# Antibody Fv variants against a bacterial DGC domain-containing protein

Target, a bacterial DGC domain-containing protein: MSTNKIGVIACSGEECLGGTISRLAVRKTMEELRPGTTTTLCLPLFIAGDGGEREFAEKYPTIAVDGCSKCCAKRAIEKYSNAVAGSVDIAQIIGLEAALGNPLSTRYLTAEHLELVNKTAAEICKIYDDIEAQQS

Starting Fv: VH: QVQLVQSGAEVKKPGASVKVSCKAFGYTFTDHNMHWVRQAPGQGLEWVGWISPLDGNTNYAQKFQGRVTMTRDTSISTAYMELSRLRSDDTAVYYCARQDQSLPILEIWGQGTMVTVSS VL: DIQMTQSPSSVSASVGDRVTIACRASESFVYLRNWYQQRPGKAPQLLIYAASRLQSGVPSRFSGSGSGTDFTLTINSLQPEDFATYYCQQFNRKSYTFGGGTKLEIK

Co-folded model of the target and the binder:
């Protein structure tokens, strides 16, 4: 039996708070909340056109976690691989202005920032559970 | 409140083109992909493709590749589907349908546009 | 090249009956499986998504289930307003695929 994993892809944005939140929330999902059953890709390699990486969303049901309403991760996957099975837009969670705010060093996150990471990871897990429920 | 309103019925001759419009109301037009689905008389549903109103990217069913063009005008929240080199078996009702923002489901549908291709 | 096989193509049933409609995909899949209801002369409406979740406003007599390549729609205690055509649908490989439809006729 091939893998039963669900893909979770963060926005690679370094210019805004939403990008930082997306990466941290995906890491929390993969390492703490849904370990062993989640996987991700290298988005720069995917964009560069690697054939194996471009098949990611054909192989795994994929949740795109975008830092803002430009939805670049979702759009990239849908353009080159397959429709996403779910999408999280952090701007819908914390507001567009906040999502586009200054990026943060992960070394100096405040309790407020960690709360946003937890909230985002919870949304990812809700979508994950919907996808998983469809599978035997 | 959220709704999709499509252009009126069209009658075309074989070889012509048709362009159907779908105007969106009650939501942020660029937040949702727009799909087109057709239904020939007495037949089932057939997916034609989708467009992202945000950046104009499209994905077409292989059957329609080369004959269909989907566009949008974000200033008037309107999506378009143009089908060229029409033949009689393109006679169908053409629906636009909005994809949900979070899940790949088509929960809001337009009323449909009948396109009749006859000589 | 995904095929959706839906059965039966037509069914006649009486009010109060239990009806089951089946759908089989040509490939085992990674994405959501949906059911749409289309009443005569109307646009389709989403009925069930994610194989088993009811869309808002859908009566509890409708249920869905399934896994792998097979999934079903069940209508318990059929009502006169349930006269319609039902379509299964899924998406994979950048495309949305509908089944051929099941026309439910009330005796």
């Amino acid at each position: 039996m091939s893998t039963n994993k669900i893909g979770v892809i963060a926005c690679s944005g370094e210019e805004c708070l939403g990008g930082t939140i997306s990466r941290l929330a995906v890491r929390k999902t993969m390492e703490e909340l849904r370990p062993g059953t989640t996987t991700t890709l290298c988005l720069p390699l995917f964009i560069a056109g690697d054939g194996g990486e471009r098949e990611f969303a054909e192989k795994y049901p994929t949740i795109a976690v975008d830092g803002c309403s430009k939805c670049c991760a979702k759009r990239a996957i849908e353009k080159y691989s397959n429709a996403v099975a779910g999408s999280v837009d952090i701007a819908q969670i914390i507001g567009l202005e906040a999502a586009l705010g200054n990026p943060l060093s992960t070394r100096y996150l405040t309790a407020e920032h960690l709360e946003l990471v937890n909230k985002t990871a919870a949304e990812i897990c809700k979508i994950y559970d919907d996808i998983e429920a469809q599978q035997s | 409140q959220v709704q999709l309103v499509q252009s009126g019925a069209e009658v075309k001759k074989p070889g012509a083109s048709v362009k159907v419009s779908c105007k969106a109301f009650g939501y942020t037009f660029t937040d949702h992909n727009m799909h087109w689905v057709r239904q020939a008389p007495g037949q089932g549903l057939e997916w034609v493709g989708w467009i992202s109103p945000l950046d104009g990217n499209t994905n077409y069913a292989q059957k329609f590749q080369g004959r269909v063009t989907m566009t949008r005008d974000t200033s008037i929240s309107t999506a378009y589907m143009e089908l060229s080199r029409l033949r009689s078996d393109d006679t169908a009702v053409y629906y636009c349908a909005r994809q949900d923002q979070s899940l790949p489901i088509l929960e809001i549908w337009g009323q449909g546009t009948m396109v009749t291709v006859s000589s | 090249d995904i095929q959706m096989t839906q059965s039966p193509s037509s069914v006649s049933a009486s009010v109060g009956d239990r009806v089951t409609i089946a759908c089989r995909a040509s490939e085992s899949f990674v994405y959501l499986r949906n059911w749409y209801q289309q009443r005569p002369g109307k646009a389709p409406q989403l009925l069930i998504y994610a194989a088993s979740r009811l869309q808002s406003g859908v009566p509890s007599r409708f249920s869905g289930s399934g896994s792998g390549t097979d999934f079903t729609l069940t209508i318990n205690s059929l009502q006169p307003e349930d006269f319609a055509t039902y379509y299964c649908q899924q998406f994979n490989r950048k495309s949305y695929t509908f089944g051929g439809g099941t026309k439910l006729e009330i005796k």

The site centres on the target's Asn82–Ser87 stretch, a loop running into a strand. Around it lie the loop at Pro61, a helix carrying Arg75, Glu78 and Lys79, another carrying Gln92, and the C-terminal helix with Asp130 and Gln134.

Binder residues are labelled VH or VL, and unlabelled residues belong to the target. Numbering is sequential along each chain. Each variant is compared with the reference, the best design so far, which is initially the starting Fv. All structures and binding effects here are computed and would need experiments to confirm them.

## CDR-H2 and CDR-L1

Swap in VH Asp55→Tyr and the Fv ends up a weaker predicted binder. In the reference, this CDR-H2 aspartate lies against Arg75 and forms a salt bridge with it. The variant cannot be placed reliably, so its contacts are unknown, but losing the charge pair is a plausible cause. The aspartate stays.

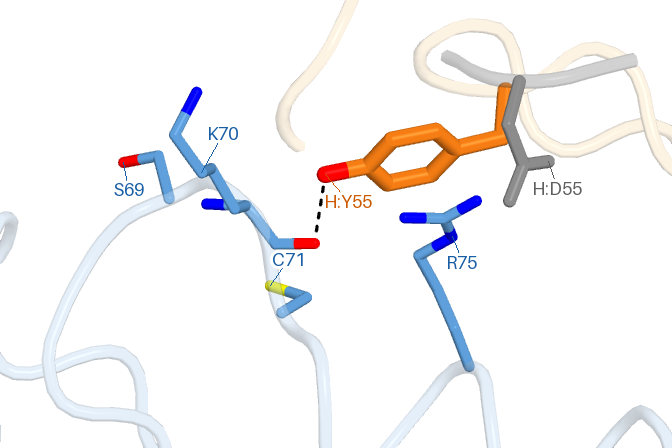
VH Asp55→Tyr near Lys70 and Arg75, with the old side chain in gray, the new one in orange and target residues in blue. Throughout, dashed lines are the polar contacts of just the one model drawn; the text follows the consensus of the predictions, so the two can differ.

From what the model says, VL Tyr31→Arg likely diminishes binding. This CDR-L1 tyrosine rests on Pro61 and Ala85 and hydrogen-bonds to Asn82 and the backbones of Ala57 and Ala83. The arginine's position is uncertain, but a flexible, charged chain is probably a poor substitute for a ring on that nonpolar surface. The reference is unchanged.

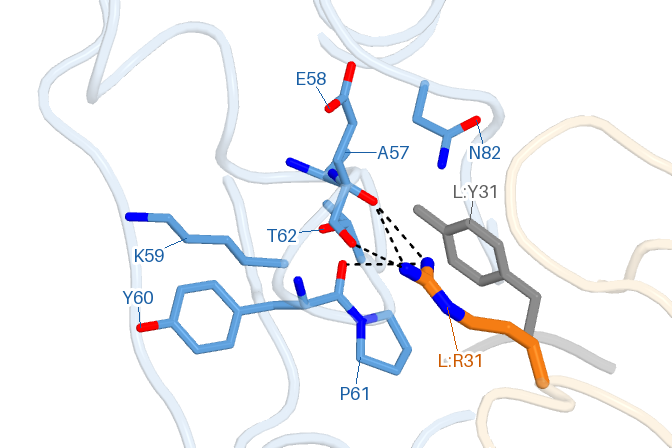
VL Tyr31→Arg beside Ala57, Tyr60, Pro61 and Asn82.

VH Asp55→Gln within CDR-H2 is predicted to disfavor binding and is dropped. No dependable structure emerges for this variant. Glutamine can hydrogen-bond but cannot form the aspartate's salt bridge, which suggests that polarity alone is not enough opposite Arg75.

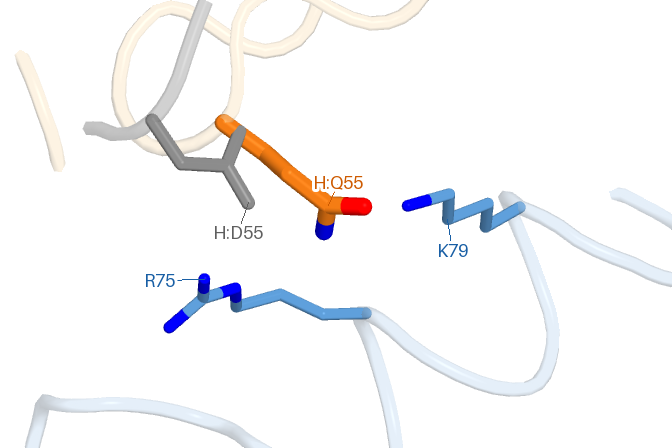
VH Asp55→Gln with Arg75 and Lys79.

Against the target, VH Asn57→Asp makes for a worse predicted binder, so the asparagine stays. It touches Lys79 in the reference, and an acid might seem a natural partner for that lysine. The variant's binding geometry is unresolved, and the known contacts do not explain the loss.

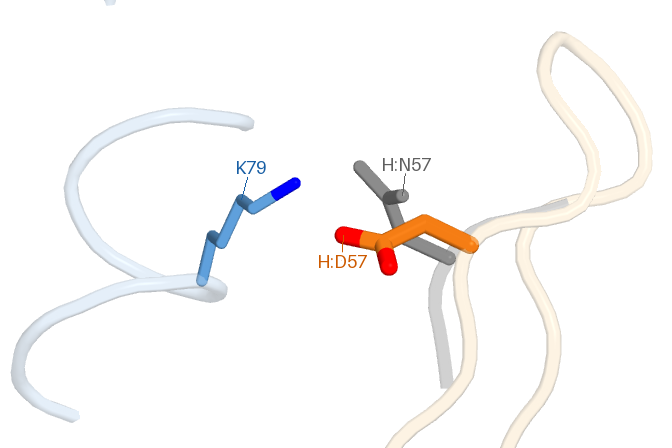
VH Asn57→Asp next to Lys79.

## VL loops at the C-terminal helix

The model says VL Ala50→Arg weakens the interface. This small CDR-L2 residue sits directly against Gln134. The arginine has no trustworthy placement, though crowding against the helix is a reasonable guess. The mutation is set aside.

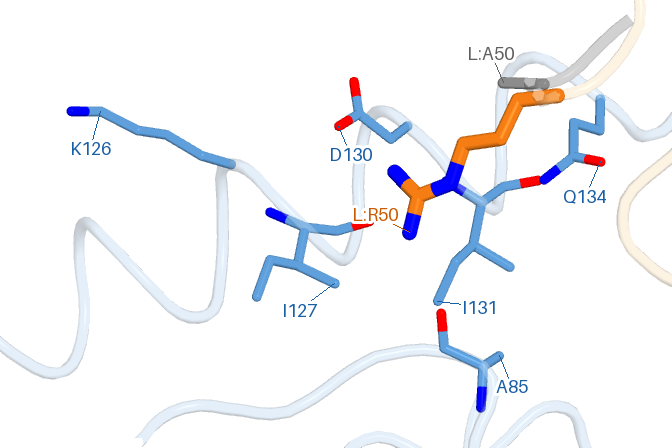
VL Ala50→Arg, laid onto the reference pose, near Ile127, Asp130, Ile131 and Gln134.

Under VL Arg53→Pro, computed binding is worse. The CDR-L2 arginine lies along Asp130 and makes a salt bridge to it. The variant's contacts cannot be read with confidence, but proline removes the charge and restricts the backbone, and either could account for the result. The starting Fv remains the reference.

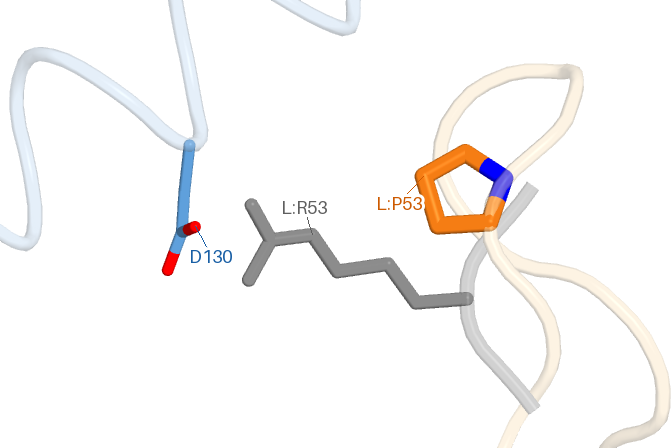
VL Arg53→Pro opposite Asp130.

Swap in VL Leu32→Trp and the Fv ends up a far stronger predicted binder. The CDR-L1 leucine contacts only Gln134, through packing and a hydrogen bond from its own backbone. Tryptophan lies against Asp130 and Ile131 and hydrogen-bonds to the Ala85 backbone. The indole probably suits this spot because its broad face covers the helix while its NH reaches the central loop.

Neighbouring contacts shift too. VL Ser67 now touches Gln134, VL Phe91 touches Val84, and VL Arg93 touches Asn82. VL Tyr31 gives up its hydrogen bonds to Ala57 and Asn82 and its contact with Ala85. This variant becomes the reference.

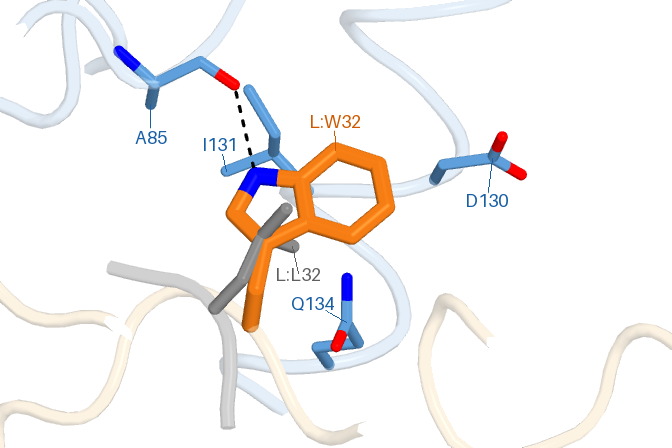
VL Leu32→Trp among Ala85, Asp130, Ile131 and Gln134.

By the model's estimate, VL Ala50→Ser likely diminishes binding. In the current reference the alanine rests against Asp130. Serine instead hydrogen-bonds to Gln134, and VL Ser67 loses its contact with that residue. Together with the arginine result, this suggests a position suited to a side chain that is both small and nonpolar. Alanine is retained.

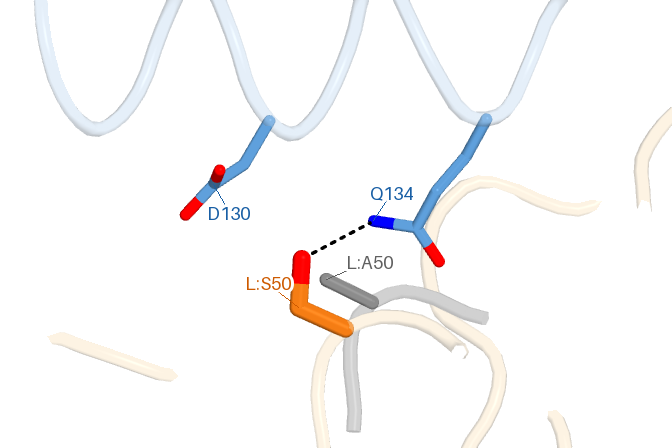
VL Ala50→Ser with Asp130 and Gln134.

## CDR-H1 and CDR-H3

VH Asp31→Ser within CDR-H1 has a roughly neutral influence on predicted binding. The aspartate only grazes Ser69 and Gln92, and serine makes no lasting contact, as would fit a position at the rim. The contact between VL Ser67 and Gln134 also disappears, at no evident cost. The mutation is not carried forward.

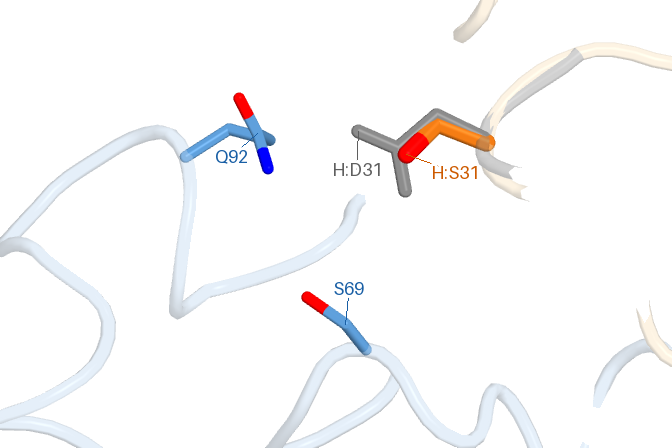
VH Asp31→Ser near Ser69 and Gln92.

Against the target, VH Leu103→Ile makes for an essentially unchanged binder in the model. Both side chains reach from CDR-H3 to Ile127, so this hydrophobic contact appears to tolerate either branching pattern. The reference keeps leucine.

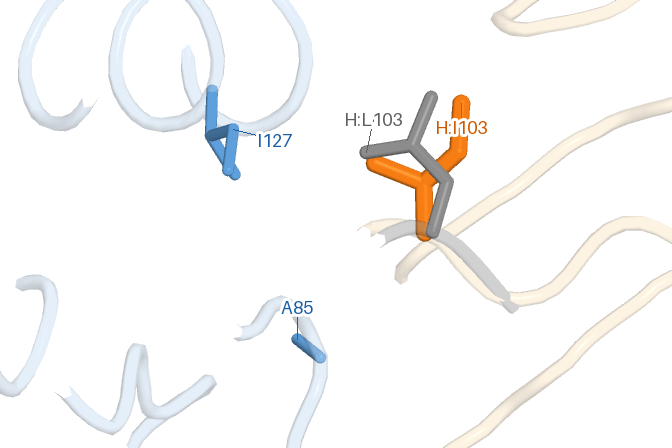
VH Leu103→Ile with Ala85 and Ile127.

## CDR-L1 between Pro61 and Gln134

The model says VL Tyr31→Arg, now made alongside VL Trp32, greatly weakens the interface. Here the tyrosine leans on Tyr60 and Pro61, while its backbone hydrogen-bonds to Gln134. Arginine again yields no reliable complex. The loss in both backgrounds points to the value of a ring against Pro61, a contact they share, and tyrosine stays.

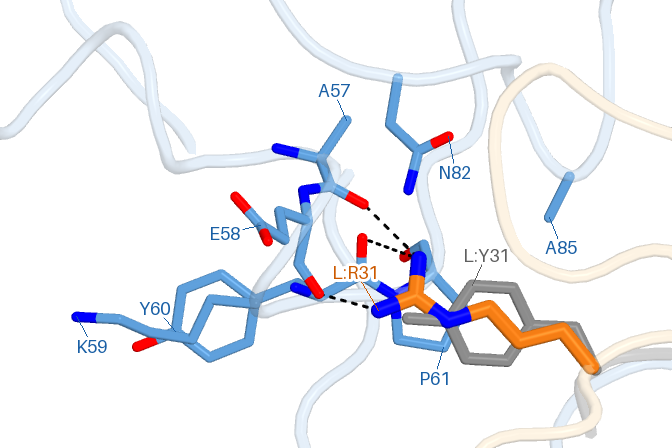
VL Tyr31→Arg near Tyr60, Pro61, Asn82 and Ala85.

Under VL Arg33→Phe, predicted binding is better. The arginine lies against Gln134 and hydrogen-bonds to it through both backbone and side chain. Phenylalanine keeps only the backbone bond. VL Tyr31 also loses its bond to Gln134, and VL Arg93 its packing against Asn82.

These losses do not explain the gain. The ring may support the loop's shape, or shedding a charge near the interface may help. This variant becomes the reference.

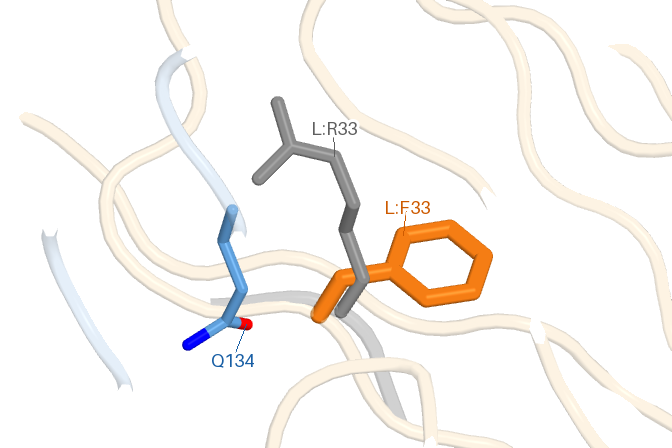
VL Arg33→Phe beside Gln134.

## VH loops at Gln92, Arg75 and Ser87

Swap in VH Gln101→Tyr and the Fv is expected to bind much like the reference. Either CDR-H3 residue rests against Gln92, so the ring seems to add little. VL Tyr31 loses a hydrogen bond to the Glu58 backbone without apparent penalty. Glutamine is kept.

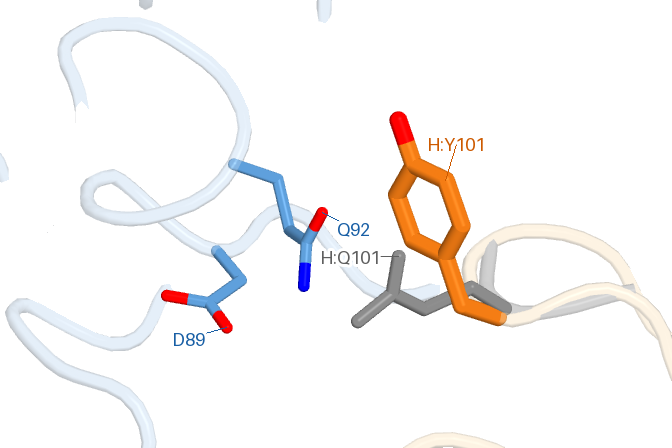
VH Gln101→Tyr with Asp89 and Gln92.

According to the model, VH Asp55→Tyr on the current reference likely diminishes binding sharply. This time the new contacts are visible: tyrosine still lies against Arg75 and adds a hydrogen bond to the Lys70 backbone, but the salt bridge is gone. VL Tyr31 also loses its Glu58 bond, though the preceding variant tolerates that. The missing charge is the likeliest cause, consistent with every substitution tried here, and aspartate stays.

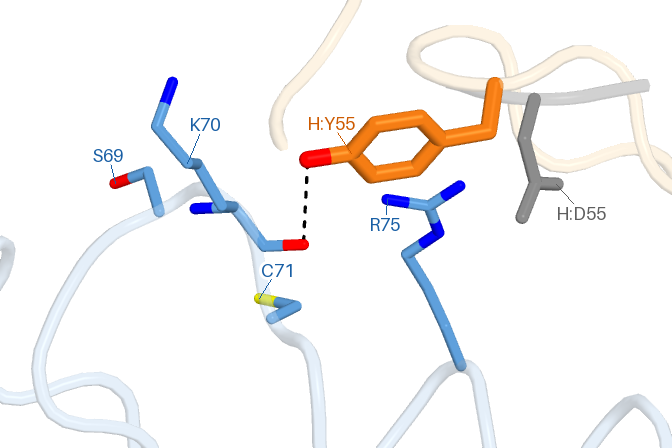
VH Asp55→Tyr beside Ser69, Lys70, Cys71 and Arg75.

VH Ser102→Leu within CDR-H3 strongly disfavors predicted binding. Serine pairs backbone to backbone with Ser87, and its hydroxyl also bonds to that residue's main chain. Leucine keeps the backbone pairing and touches Ser87 and Gln92, but has no hydroxyl. Elsewhere, VH Gln101 trades packing for a hydrogen bond at Gln92, and VH Asn57 gains one to the Glu78 backbone.

A small polar group probably satisfies this strand edge in a way that added hydrophobic contact cannot. The reference stands.

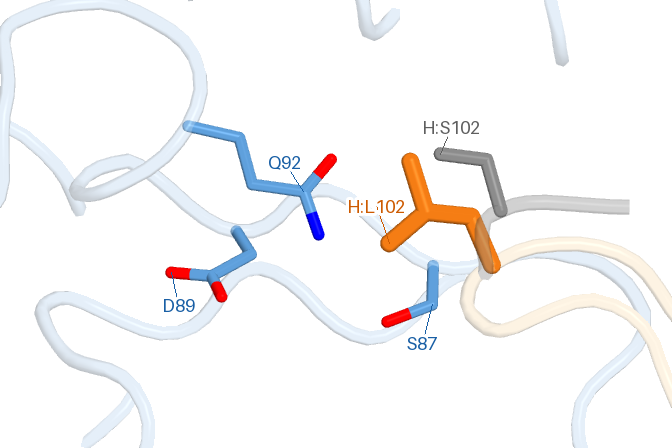
VH Ser102→Leu with Ser87, Asp89 and Gln92.

## CDR-L3 and CDR-H3 at the central loop

Against the target, VL Arg93→Gly makes for a better predicted binder. The CDR-L3 arginine only brushes Glu58 and Asn82, whereas glycine forms a main-chain hydrogen bond with the backbone of Ala83. VL Tyr31 loses its bond to Glu58. Glycine's small size and conformational freedom probably let the two backbones meet, with little side-chain contact given up. This variant becomes the reference.

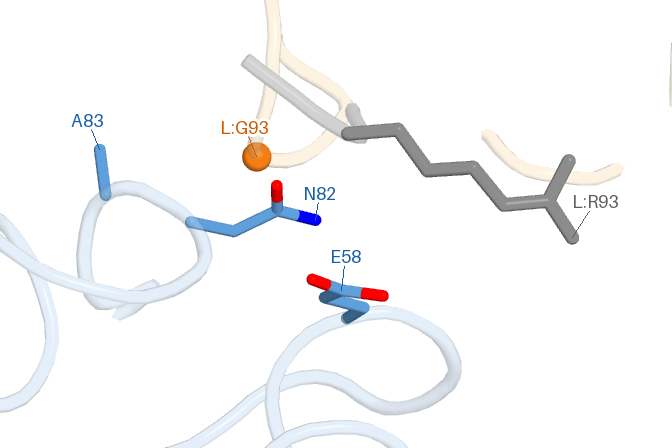
VL Arg93→Gly near Glu58, Asn82 and Ala83.

The model says VH Pro104→Trp weakens the interface. Proline sits against Ala85. Tryptophan keeps that contact, extends to Ala83 and hydrogen-bonds to the Val84 backbone, while VL Tyr31 gains contact with Ala85 and VL Lys94 forms a salt bridge with Glu58.

However, VL Phe91 comes away from Val84 and Ala85, and VH Leu103 from Ile127. The bulky ring seems to displace hydrophobic packing worth more than it adds, and proline's rigidity may also matter. Proline is retained.

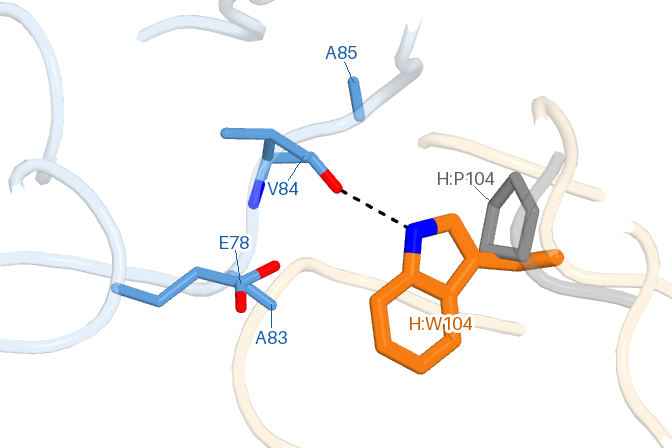
VH Pro104→Trp with Glu78, Ala83, Val84 and Ala85.

## The whole interface

The best design carries VL Leu32→Trp, VL Arg33→Phe and VL Arg93→Gly, with VH unchanged. It is predicted to bind far better than the starting Fv, and its interface is modelled with confidence.

Final Fv: VH: QVQLVQSGAEVKKPGASVKVSCKAFGYTFTDHNMHWVRQAPGQGLEWVGWISPLDGNTNYAQKFQGRVTMTRDTSISTAYMELSRLRSDDTAVYYCARQDQSLPILEIWGQGTMVTVSS VL: DIQMTQSPSSVSASVGDRVTIACRASESFVYWFNWYQQRPGKAPQLLIYAASRLQSGVPSRFSGSGSGTDFTLTINSLQPEDFATYYCQQFNGKSYTFGGGTKLEIK

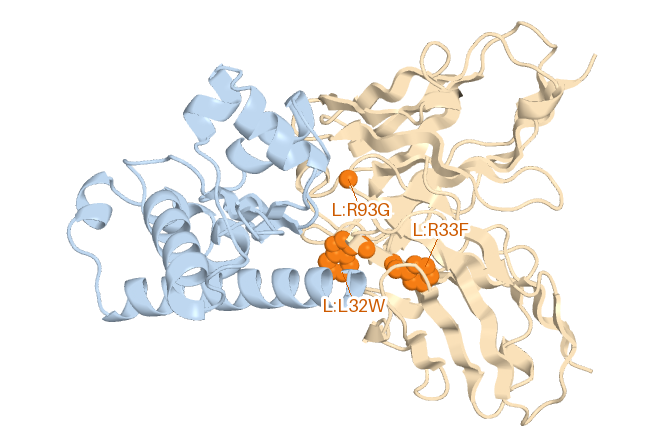
The final complex, with the target in pale blue, the binder in pale orange and side chains that differ from the start as orange spheres.

The predictions favor aromatic side chains across the VL face. VL Trp32, the source of the largest gain, spans Ala85 and the C-terminal helix. VL Tyr31 covers Tyr60 and Pro61, and VL Phe91, though never varied, covers Ala83 to Ala85. Phenylalanine is also preferred to arginine at VL position 33. On the flanking helices, the predictions favor charge pairs: VH Asp55 with Arg75, and VL Arg53 with Asp130.

Where the chains approach closely, compact residues fare best: VH Ser102 at the strand edge, VL Gly93 and VH Pro104 at the central loop, and VL Ala50 at the helix. VH positions 31, 101 and 103 tolerate the substitutions tried. The predictions argue against breaking either charge pair, enlarging the compact residues, or placing arginine at VL position 31 or aspartate at VH position 57.